# A minibinder against a DUF3077 domain-containing protein

The target was a DUF3077 domain-containing protein from Pseudomonadaceae.

Target sequence: MPSGTTDSVPQALAAFNGLFTVRTDVTSGQLHDEAQLRQNAAVGMLHALSSASDLNTLENHLLLDCIMALRLLCSDAAALYAAACERSKAENLLQP

Starting binder: MSEEEKEEIKRILLELEMEILQEIIDNAAEGLADPDITPDFRKALEKTYAQATILLNKVKAKAN

A model of the two together, with the target as the first chain:
Amino acid sequence: MPSGTTDSVPQALAAFNGLFTVRTDVTSGQLHDEAQLRQNAAVGMLHALSSASDLNTLENHLLLDCIMALRLLCSDAAALYAAACERSKAENLLQP
Amino acid sequence: MSEEEKEEIKRILLELEMEILQEIIDNAAEGLADPDITPDFRKALEKTYAQATILLNKVKAKAN
Repeated sequence: MPSGTTDSVPQALAAFNGLFTVRTDVTSGQLHDEAQLRQNAAVGMLHALSSASDLNTLENHLLLDCIMALRLLCSDAAALYAAACERSKAENLLQP
Repeated sequence: MSEEEKEEIKRILLELEMEILQEIIDNAAEGLADPDITPDFRKALEKTYAQATILLNKVKAKAN
């Protein structure tokens, strides 16, 4: 590569089975914010679930659905962090 | 659900919370090990690392 261009190929997101790419105009800060949003949602939901006084009234399949949603949020967040890191390196190459 | 089952589910949820927080820390540490990221991104990762570490320690104290 190239001494100074960062927009040659859209970046794939690792966690989505090759279904999505990151647009070339998205910044590392935007990717980080999206990752952090998902991480905070997952941790917050887990904290709420672990603090619930009536957890035993929740049907098992709903609890399993919540756990799956948490795992998806975390997997998405991990992919977004990786993409943000790669984008940050590309952005850094553009600085004089 | 018995009191035994309720306590087991709470234990599993705490373990999952610790696993997720550890993953957040590991991801931040991986990025921090990269010398080529921008200073602004490094600062964001340092904040994430510190905040997740504090929360993980708090959750570990509850699990005892």

All structures and binding effects described here were computed, and none was measured in an experiment.

## The first helix, the loop and the chain ends

The first variant was I20M+D36E+I37Q. In the starting binder, the initial reference, Ile20 of the first helix lay against target Leu46 and Cys74, while loop residues Asp36 and Ile37 touched target Lys89 and Ser88, respectively, and made backbone hydrogen bonds to target Asn92. The prediction was that, should these changes be adopted, the target would be held more weakly. No reliable binding position emerged, so contacts could not explain the loss, and the variant was dropped.

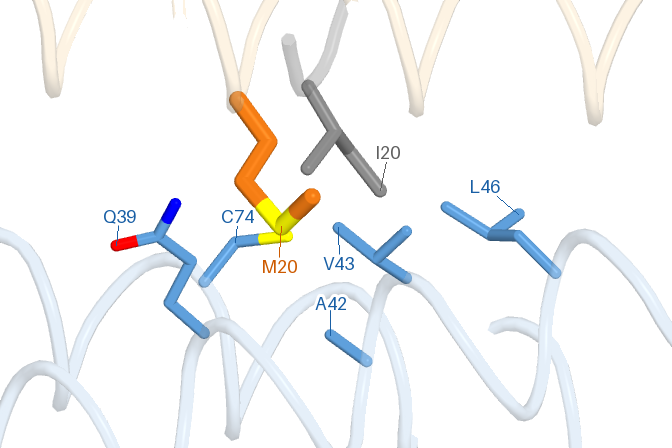
I20M beside target Gln39, Val43, Leu46 and Cys74, with the old side chain in gray, the new one in orange and target residues in blue. The close-ups each come from a single predicted structure, whose polar contacts are dashed; the text follows the consensus of the predictions, so the two can differ.

A63S altered the end of the binder's second helix, where alanine had no lasting contact with the target. As for binding, the variant was predicted to be about level with the reference. Serine found no partner either, which probably explains the indifference, and alanine stayed.

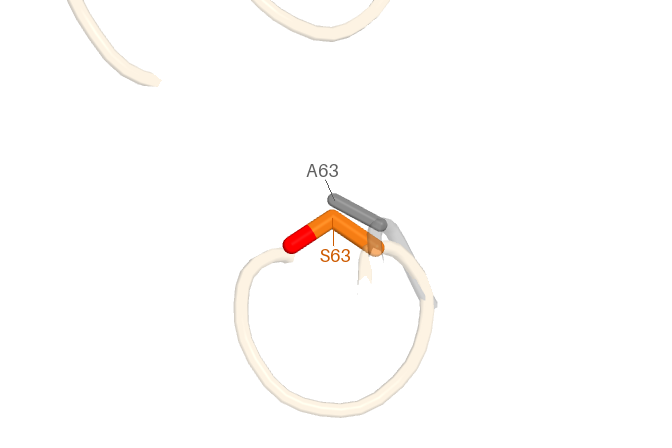
A63S, with no target residue near enough to be drawn.

K6E+I20A changed the binder's Lys6, which touched target Asn56, and its Ile20, beside target Leu46 and Cys74. With this pair, the modelled complex seemed far more tightly bound, and the variant became the reference. Glu6 hydrogen-bonded to target Asn56 and met target Leu55, while Ala20 only grazed the surface. The binder's Lys10 also reached target Leu55 and the backbone of target Ala52, and its Glu17 met target His47. A smaller residue at 20 may have let the helix settle better, although neither change was tested alone.

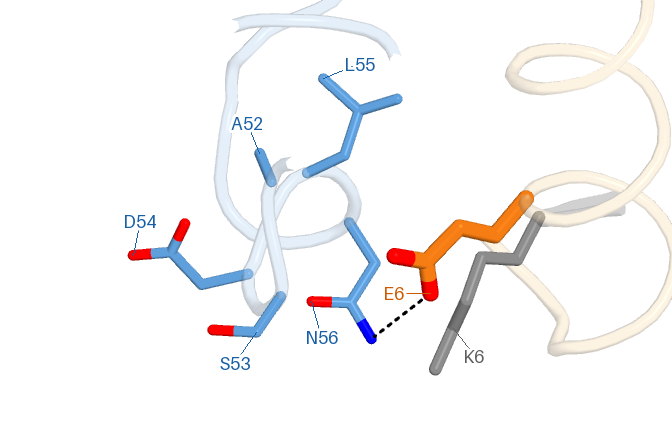
K6E beside target Ser53, Asp54, Leu55 and Asn56.

M1T+I37Y+F41Y replaced the binder's Met1, next to target Asn56, its Ile37, next to target Ser88, and its second-helix Phe41, nestled among target His32, Ala84, Cys85 and Ser88. With these in place, the binder was expected to bind far worse, and they were discarded. Thr1 had no stable contact, Tyr37 spread onto target Cys85 and Lys89, and Tyr41 kept the same neighbours. The tyrosines may have crowded this end of the site, since binder Asp34 no longer rested against target Lys89.

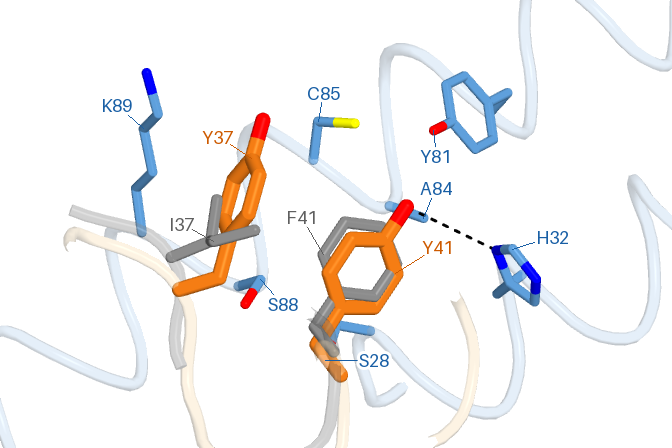
F41Y and I37Y among target His32, Ala84, Cys85, Ser88 and Lys89.

In L21M+I24S+T38S, the binder's Leu21 had touched target Val43, its Ile24 had touched target Gln39, and its Thr38 had hydrogen-bonded to target Ser88. Were these adopted, the target would be held about as tightly, by prediction, so the reference stood. Each replacement preserved those interactions. Serine retains threonine's hydroxyl, and the tolerance of Ser24 suggested that a large hydrophobic group was unnecessary there.

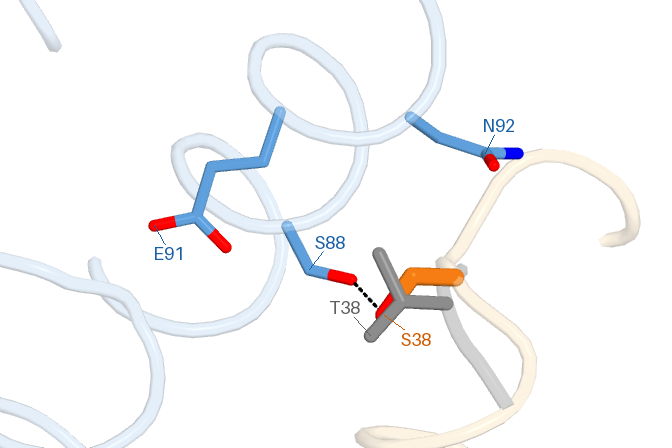
T38S beside target Ser88, Glu91 and Asn92.

## Along the first helix

K10R changed a binder lysine that hydrogen-bonded to the backbone of target Ala52 and leaned on target Leu55. For this single change, the prediction was tighter binding, and it was carried forward. Arg10 kept those contacts and added a bond to the backbone of target Ser50, plausibly because its broad guanidinium group can bridge neighbouring carbonyls. Binder Leu13 also met target Leu55 and binder Lys62 bonded to target Ser51, although Glu6 drew back from the target.

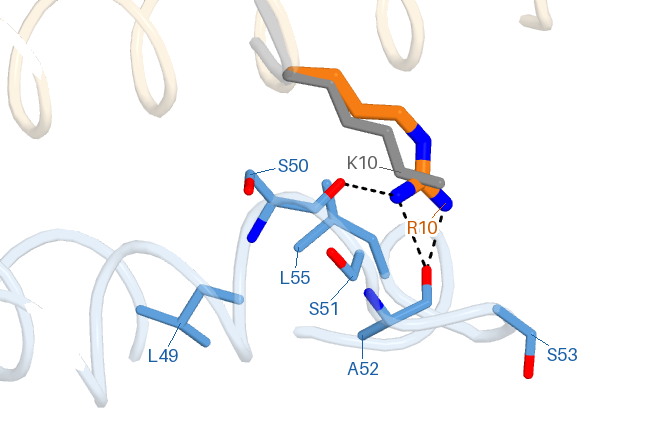
K10R beside target Ser50, Ala52 and Leu55.

E6L+L16S+I24L changed the binder's Glu6, now only skimming target Ser53, Leu55 and Asn56, its Leu16, against target Leu46, and its Ile24, against target Gln39. With these changes, the computed complex seemed far more loosely bound, and none was kept. The new leucines touched target Asn56 and Gln39, but Ser16 scarcely reached target Leu46, and binder Arg10 lost its bond to target Ser50. Removing hydrophobic cover from target Leu46 was one likely cost.

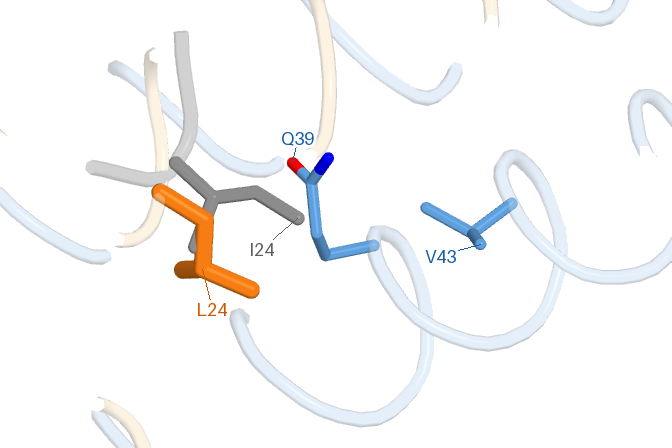
I24L beside target Gln39 and Val43.

E7K+I9L+I24E involved the binder's Glu7, which had no regular partner, its Ile9, against target Leu63, and its Ile24, against target Gln39. With this set in place, the binder was predicted to bind better, and it became the reference. Lys7 stayed free, Leu9 added target Leu55, and Glu24 kept target Gln39 while hydrogen-bonding to target Tyr81. Binder Lys62 also bonded to target His47. Both a better hydrophobic fit and an acceptor for the tyrosine hydroxyl could have contributed.

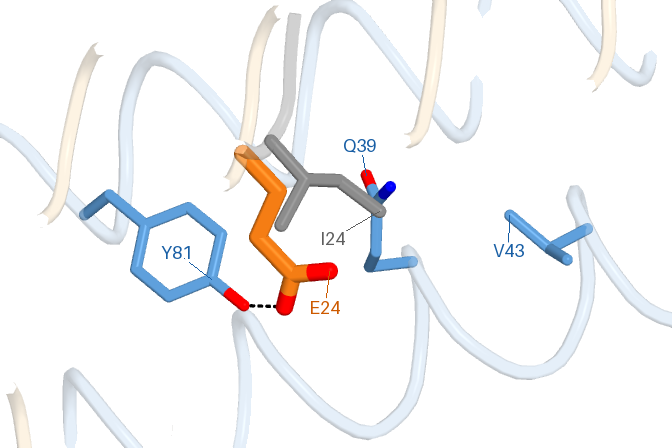
I24E beside target Gln39, Val43 and Tyr81.

L14I+E17M+G31L replaced the binder's Leu14, against target Ser50, its Glu17, which lay along target Val43 and Leu46 and hydrogen-bonded to target His47, and its Gly31, just within reach of target Cys85. Should these be adopted, the predicted hold on the target would be weaker, so they were left out. Leu31 gained target Tyr81 and Cys85, but Ile14 nearly lost contact, and neither Met17 nor binder Lys62 bonded to target His47. The lost polar interactions may have outweighed the added packing.

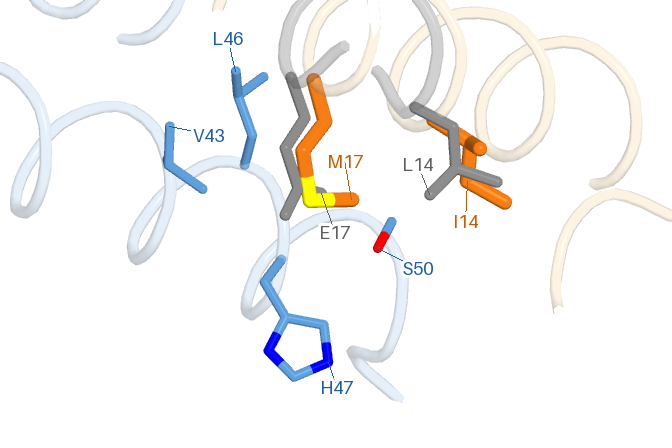
E17M and L14I beside target Val43, Leu46, His47 and Ser50.

R10E+E17M again replaced the binder glutamate bonded to target His47, along with the arginine that held the backbone of target Ser50 and Ala52. As for this pair, predicted binding was far looser, and the reference was retained. Glu10 merely brushed target Ser50, and the bonds to target His47 vanished again. A carboxylate cannot donate hydrogen bonds to backbone carbonyls, which probably added to any cost of Met17.

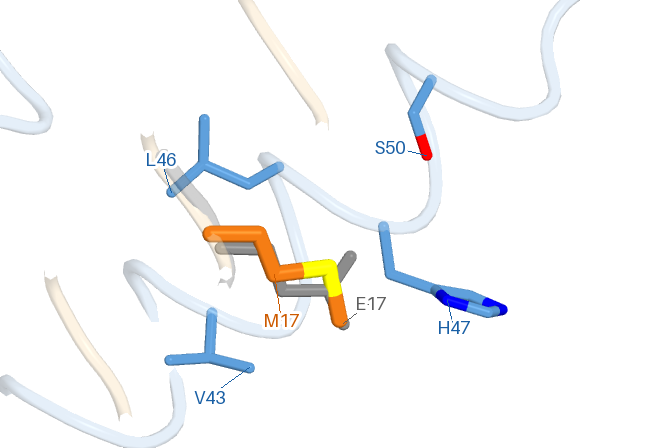
E17M beside target Val43, Leu46, His47 and Ser50.

## The two ends of the interface

I37E changed only the binder's loop isoleucine, which rested against target Ser88. With it, the modelled complex seemed far more loosely bound, and isoleucine stayed. Glu37 hydrogen-bonded to target Ser88 and touched target Cys85, but binder Asp34 and Asp36 no longer lay against target Lys89. Another acid in an acidic loop may have disturbed its seating, and a new hydrogen bond need not repay the cost of taking a charge out of water.

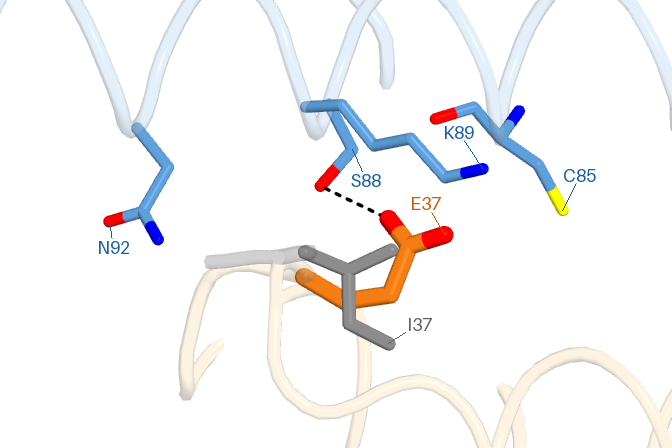
I37E beside target Cys85, Ser88, Lys89 and Asn92.

R10M+D34Y replaced the binder's Arg10, bonded to the target backbone, and its loop Asp34, which formed a salt bridge with target Lys89. With both in place, the binder was expected to bind far worse, and neither was kept. Met10 touched target Ser50, Ser51 and Leu55, and Tyr34 touched target Cys85 and Lys89. Simple contact apparently could not substitute for the hydrogen bonds and charge pairing.

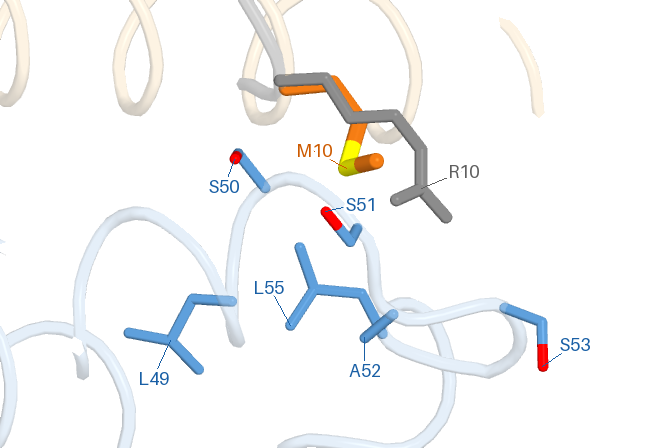
R10M beside target Ser50, Ser51, Ala52 and Leu55.

D34W+F41Q+K62N changed the binder's Asp34, paired with target Lys89, its Phe41, in the patch around target His32 and Ala84, and its Lys62, bonded to target His47. Were these adopted, the target would be held far more weakly according to the prediction, so they were set aside. The binder shifted, with Trp34 taking over the phenylalanine's patch, Gln41 bonding to target Asp33 and Asn62 left without a partner. Moving the aromatic group may have pulled the binder out of register, as even its distant Arg10 lost the bond to target Ser50.

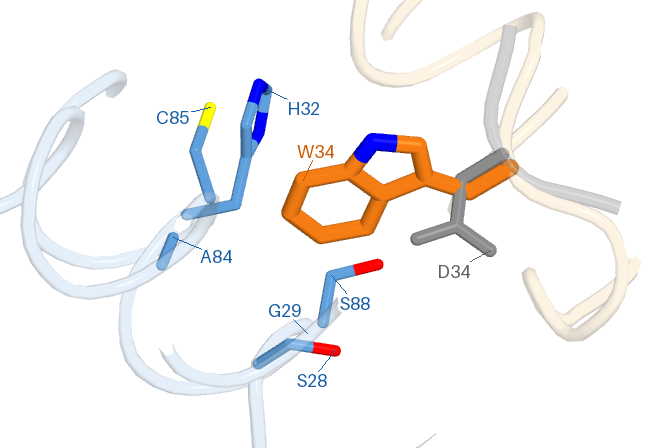
D34W near target Ser28, His32, Ala84, Cys85 and Ser88, with the old binder laid onto the new pose.

## The centre of the interface and its flanks

R10E+A20I+E24I changed the binder's Arg10, bonded to target Ser50 and Ala52, its Ala20, whose backbone bonded to target Gln39, and its Glu24, bonded to target Tyr81. For this combination, computed binding was far looser, and it was dropped. Glu10 lost contact, while Ile20 touched target Cys74 and Ile24 touched target Gln39, neither making a hydrogen bond. Binder Leu14 and Glu17 also lost contacts, suggesting a less well seated helix.

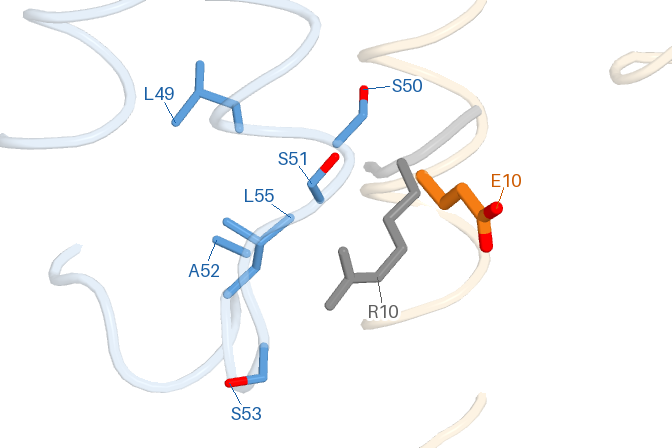
R10E beside target Ser50, Ala52 and Leu55.

A28V+L45A+L55K changed binder residues that had done little at the interface. Ala28 in the first helix had no consistent contact, while Leu45 and Leu55 in the second only grazed target His32 and Val43, respectively. With these changes, the modelled complex seemed more tightly bound, and the variant became the reference. Val28 met target Tyr81, Lys55 hydrogen-bonded to target Asn40, and Ala45 remained marginal. Binder Asn27 also reached target Ala78. The gain probably came from widening the interface, though the individual contributions were not separated.

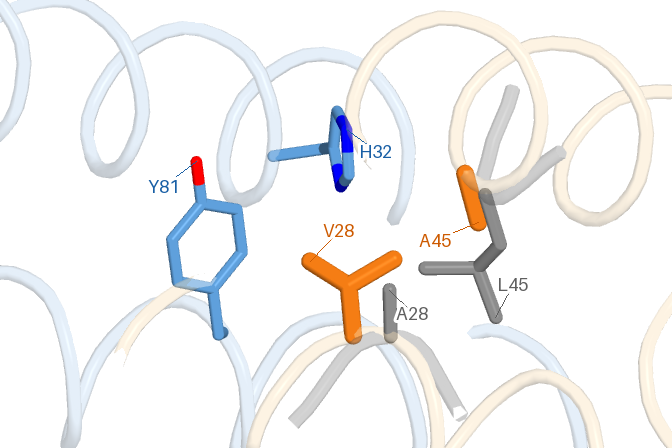
A28V and L45A beside target His32 and Tyr81.

N27L replaced the binder asparagine lying against target Ala78 and Tyr81. With leucine in place, the binder was expected to bind about the same, and asparagine stayed. Leu27 touched the same residues, so this position seemed to accept either a polar or a nonpolar side chain of similar size.

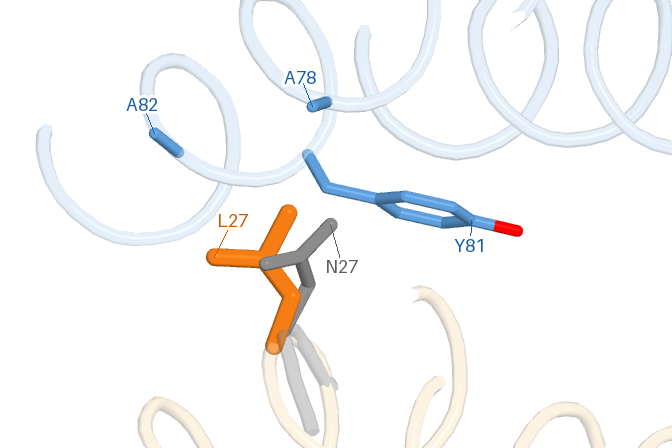
N27L beside target Ala78, Tyr81 and Ala82.

E24R reversed the charge of the binder glutamate that touched target Gln39 and bonded to target Tyr81. Should it be adopted, the predicted grip on the target would be far weaker, so glutamate remained. Arg24 left target Tyr81 and bonded to target Asn40, which binder Lys55 released, while binder Thr48 lost its bond to target His32 and its contact with target Tyr81. The long, positive side chain probably competed with Lys55 and upset the surrounding polar network.

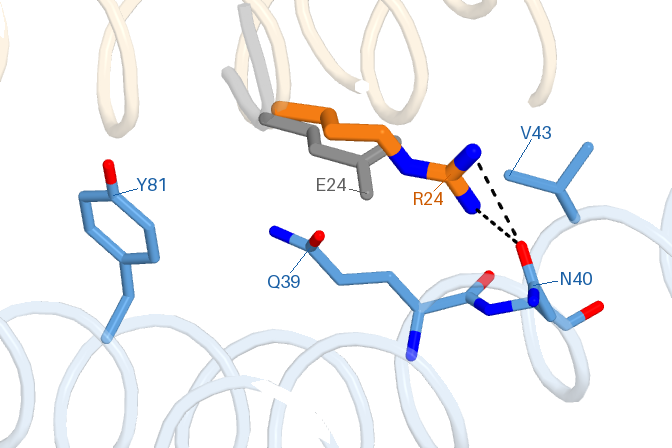
E24R among target Gln39, Asn40, Val43 and Tyr81.

R10E+E24I again replaced the binder residues bonded to the target backbone and to target Tyr81, this time leaving Ala20 alone. Regarding this pair, the prediction was far looser binding, and it was rejected. Glu10 hardly reached target Ser50, and Ile24 kept only target Gln39. A large loss therefore did not require added bulk at binder position 20, and the missing hydrogen bonds were a likely cause.

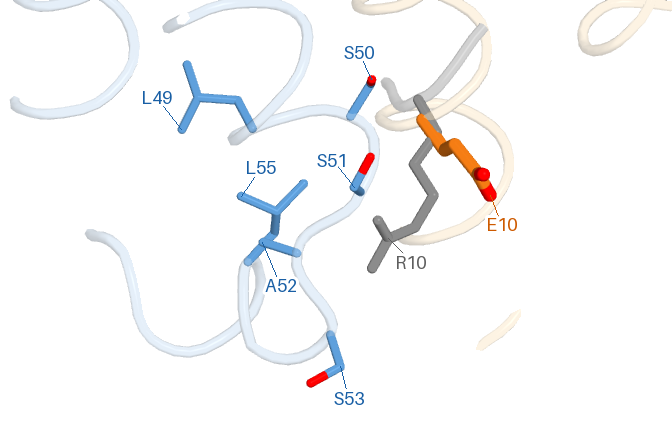
R10E near target Leu49, Ser50, Ala52 and Leu55.

E6Y+D34V changed the binder's Glu6, against target Asn56, and its Asp34, paired with target Lys89. With these changes, the computed complex seemed more loosely bound, and the reference stood. Tyr6 bonded to the backbone of target Ser53 and touched target Leu55 and Asn56, but binder Arg10 and Leu13 lost their contact with that leucine. Val34 met target Cys85 and Lys89 without a salt bridge. Either the displaced contacts or the missing charge could have been responsible.

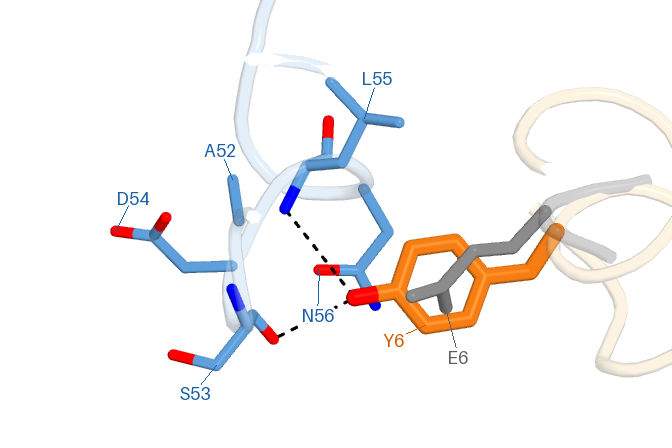
E6Y beside target Ser53, Leu55 and Asn56.

## The interface as a whole

The best design carried K6E+E7K+I9L+K10R+I20A+I24E+A28V+L45A+L55K and was predicted to bind far better than the starting binder.

Final binder: MSEEEEKELRRILLELEMEALQEEIDNVAEGLADPDITPDFRKAAEKTYAQATIKLNKVKAKAN

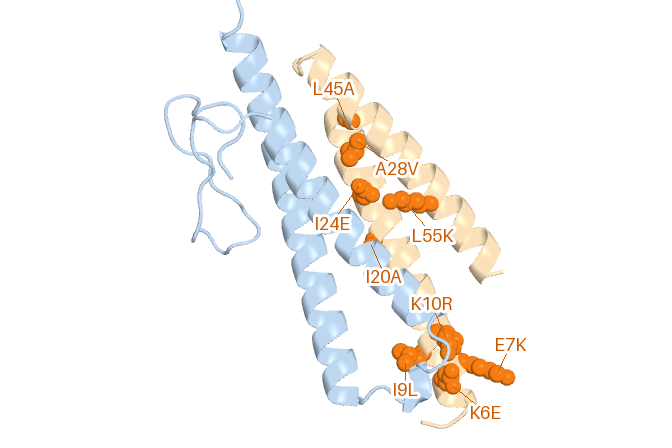
The final complex, with the target in pale blue, the binder in pale orange and side chains that differ from the start as orange spheres.

The predictions favored a first helix that laid binder Leu9, Leu13, Leu16 and Leu21 along the hydrophobic strip of target Val43, Leu46, Leu49, Leu55 and Leu63, with polar side chains placed among them. The clearest preferences, each supported by a single change, were arginine over lysine at binder position 10, donating hydrogen bonds to the target backbone, and glutamate over arginine at 24, facing target Tyr81. Combined changes also pointed to a small residue at binder position 20, Glu6 near target Asn56, Glu17 at target His47, Val28 against target Tyr81 and Lys55 at target Asn40.

Around the binder's loop, the predictions favored keeping Asp34 opposite target Lys89, isoleucine at 37, a hydroxyl at 38 for target Ser88, and Phe41 between target His32 and Ala84. They argued against an acid at binder position 10 or 37 and, less directly, against extra bulk at 20, a small polar residue at 16, or hydrophobic replacements for the charged residues at 10, 17 and 34. New contacts tended to improve predicted binding only when the existing hydrogen bonds and the salt bridge survived.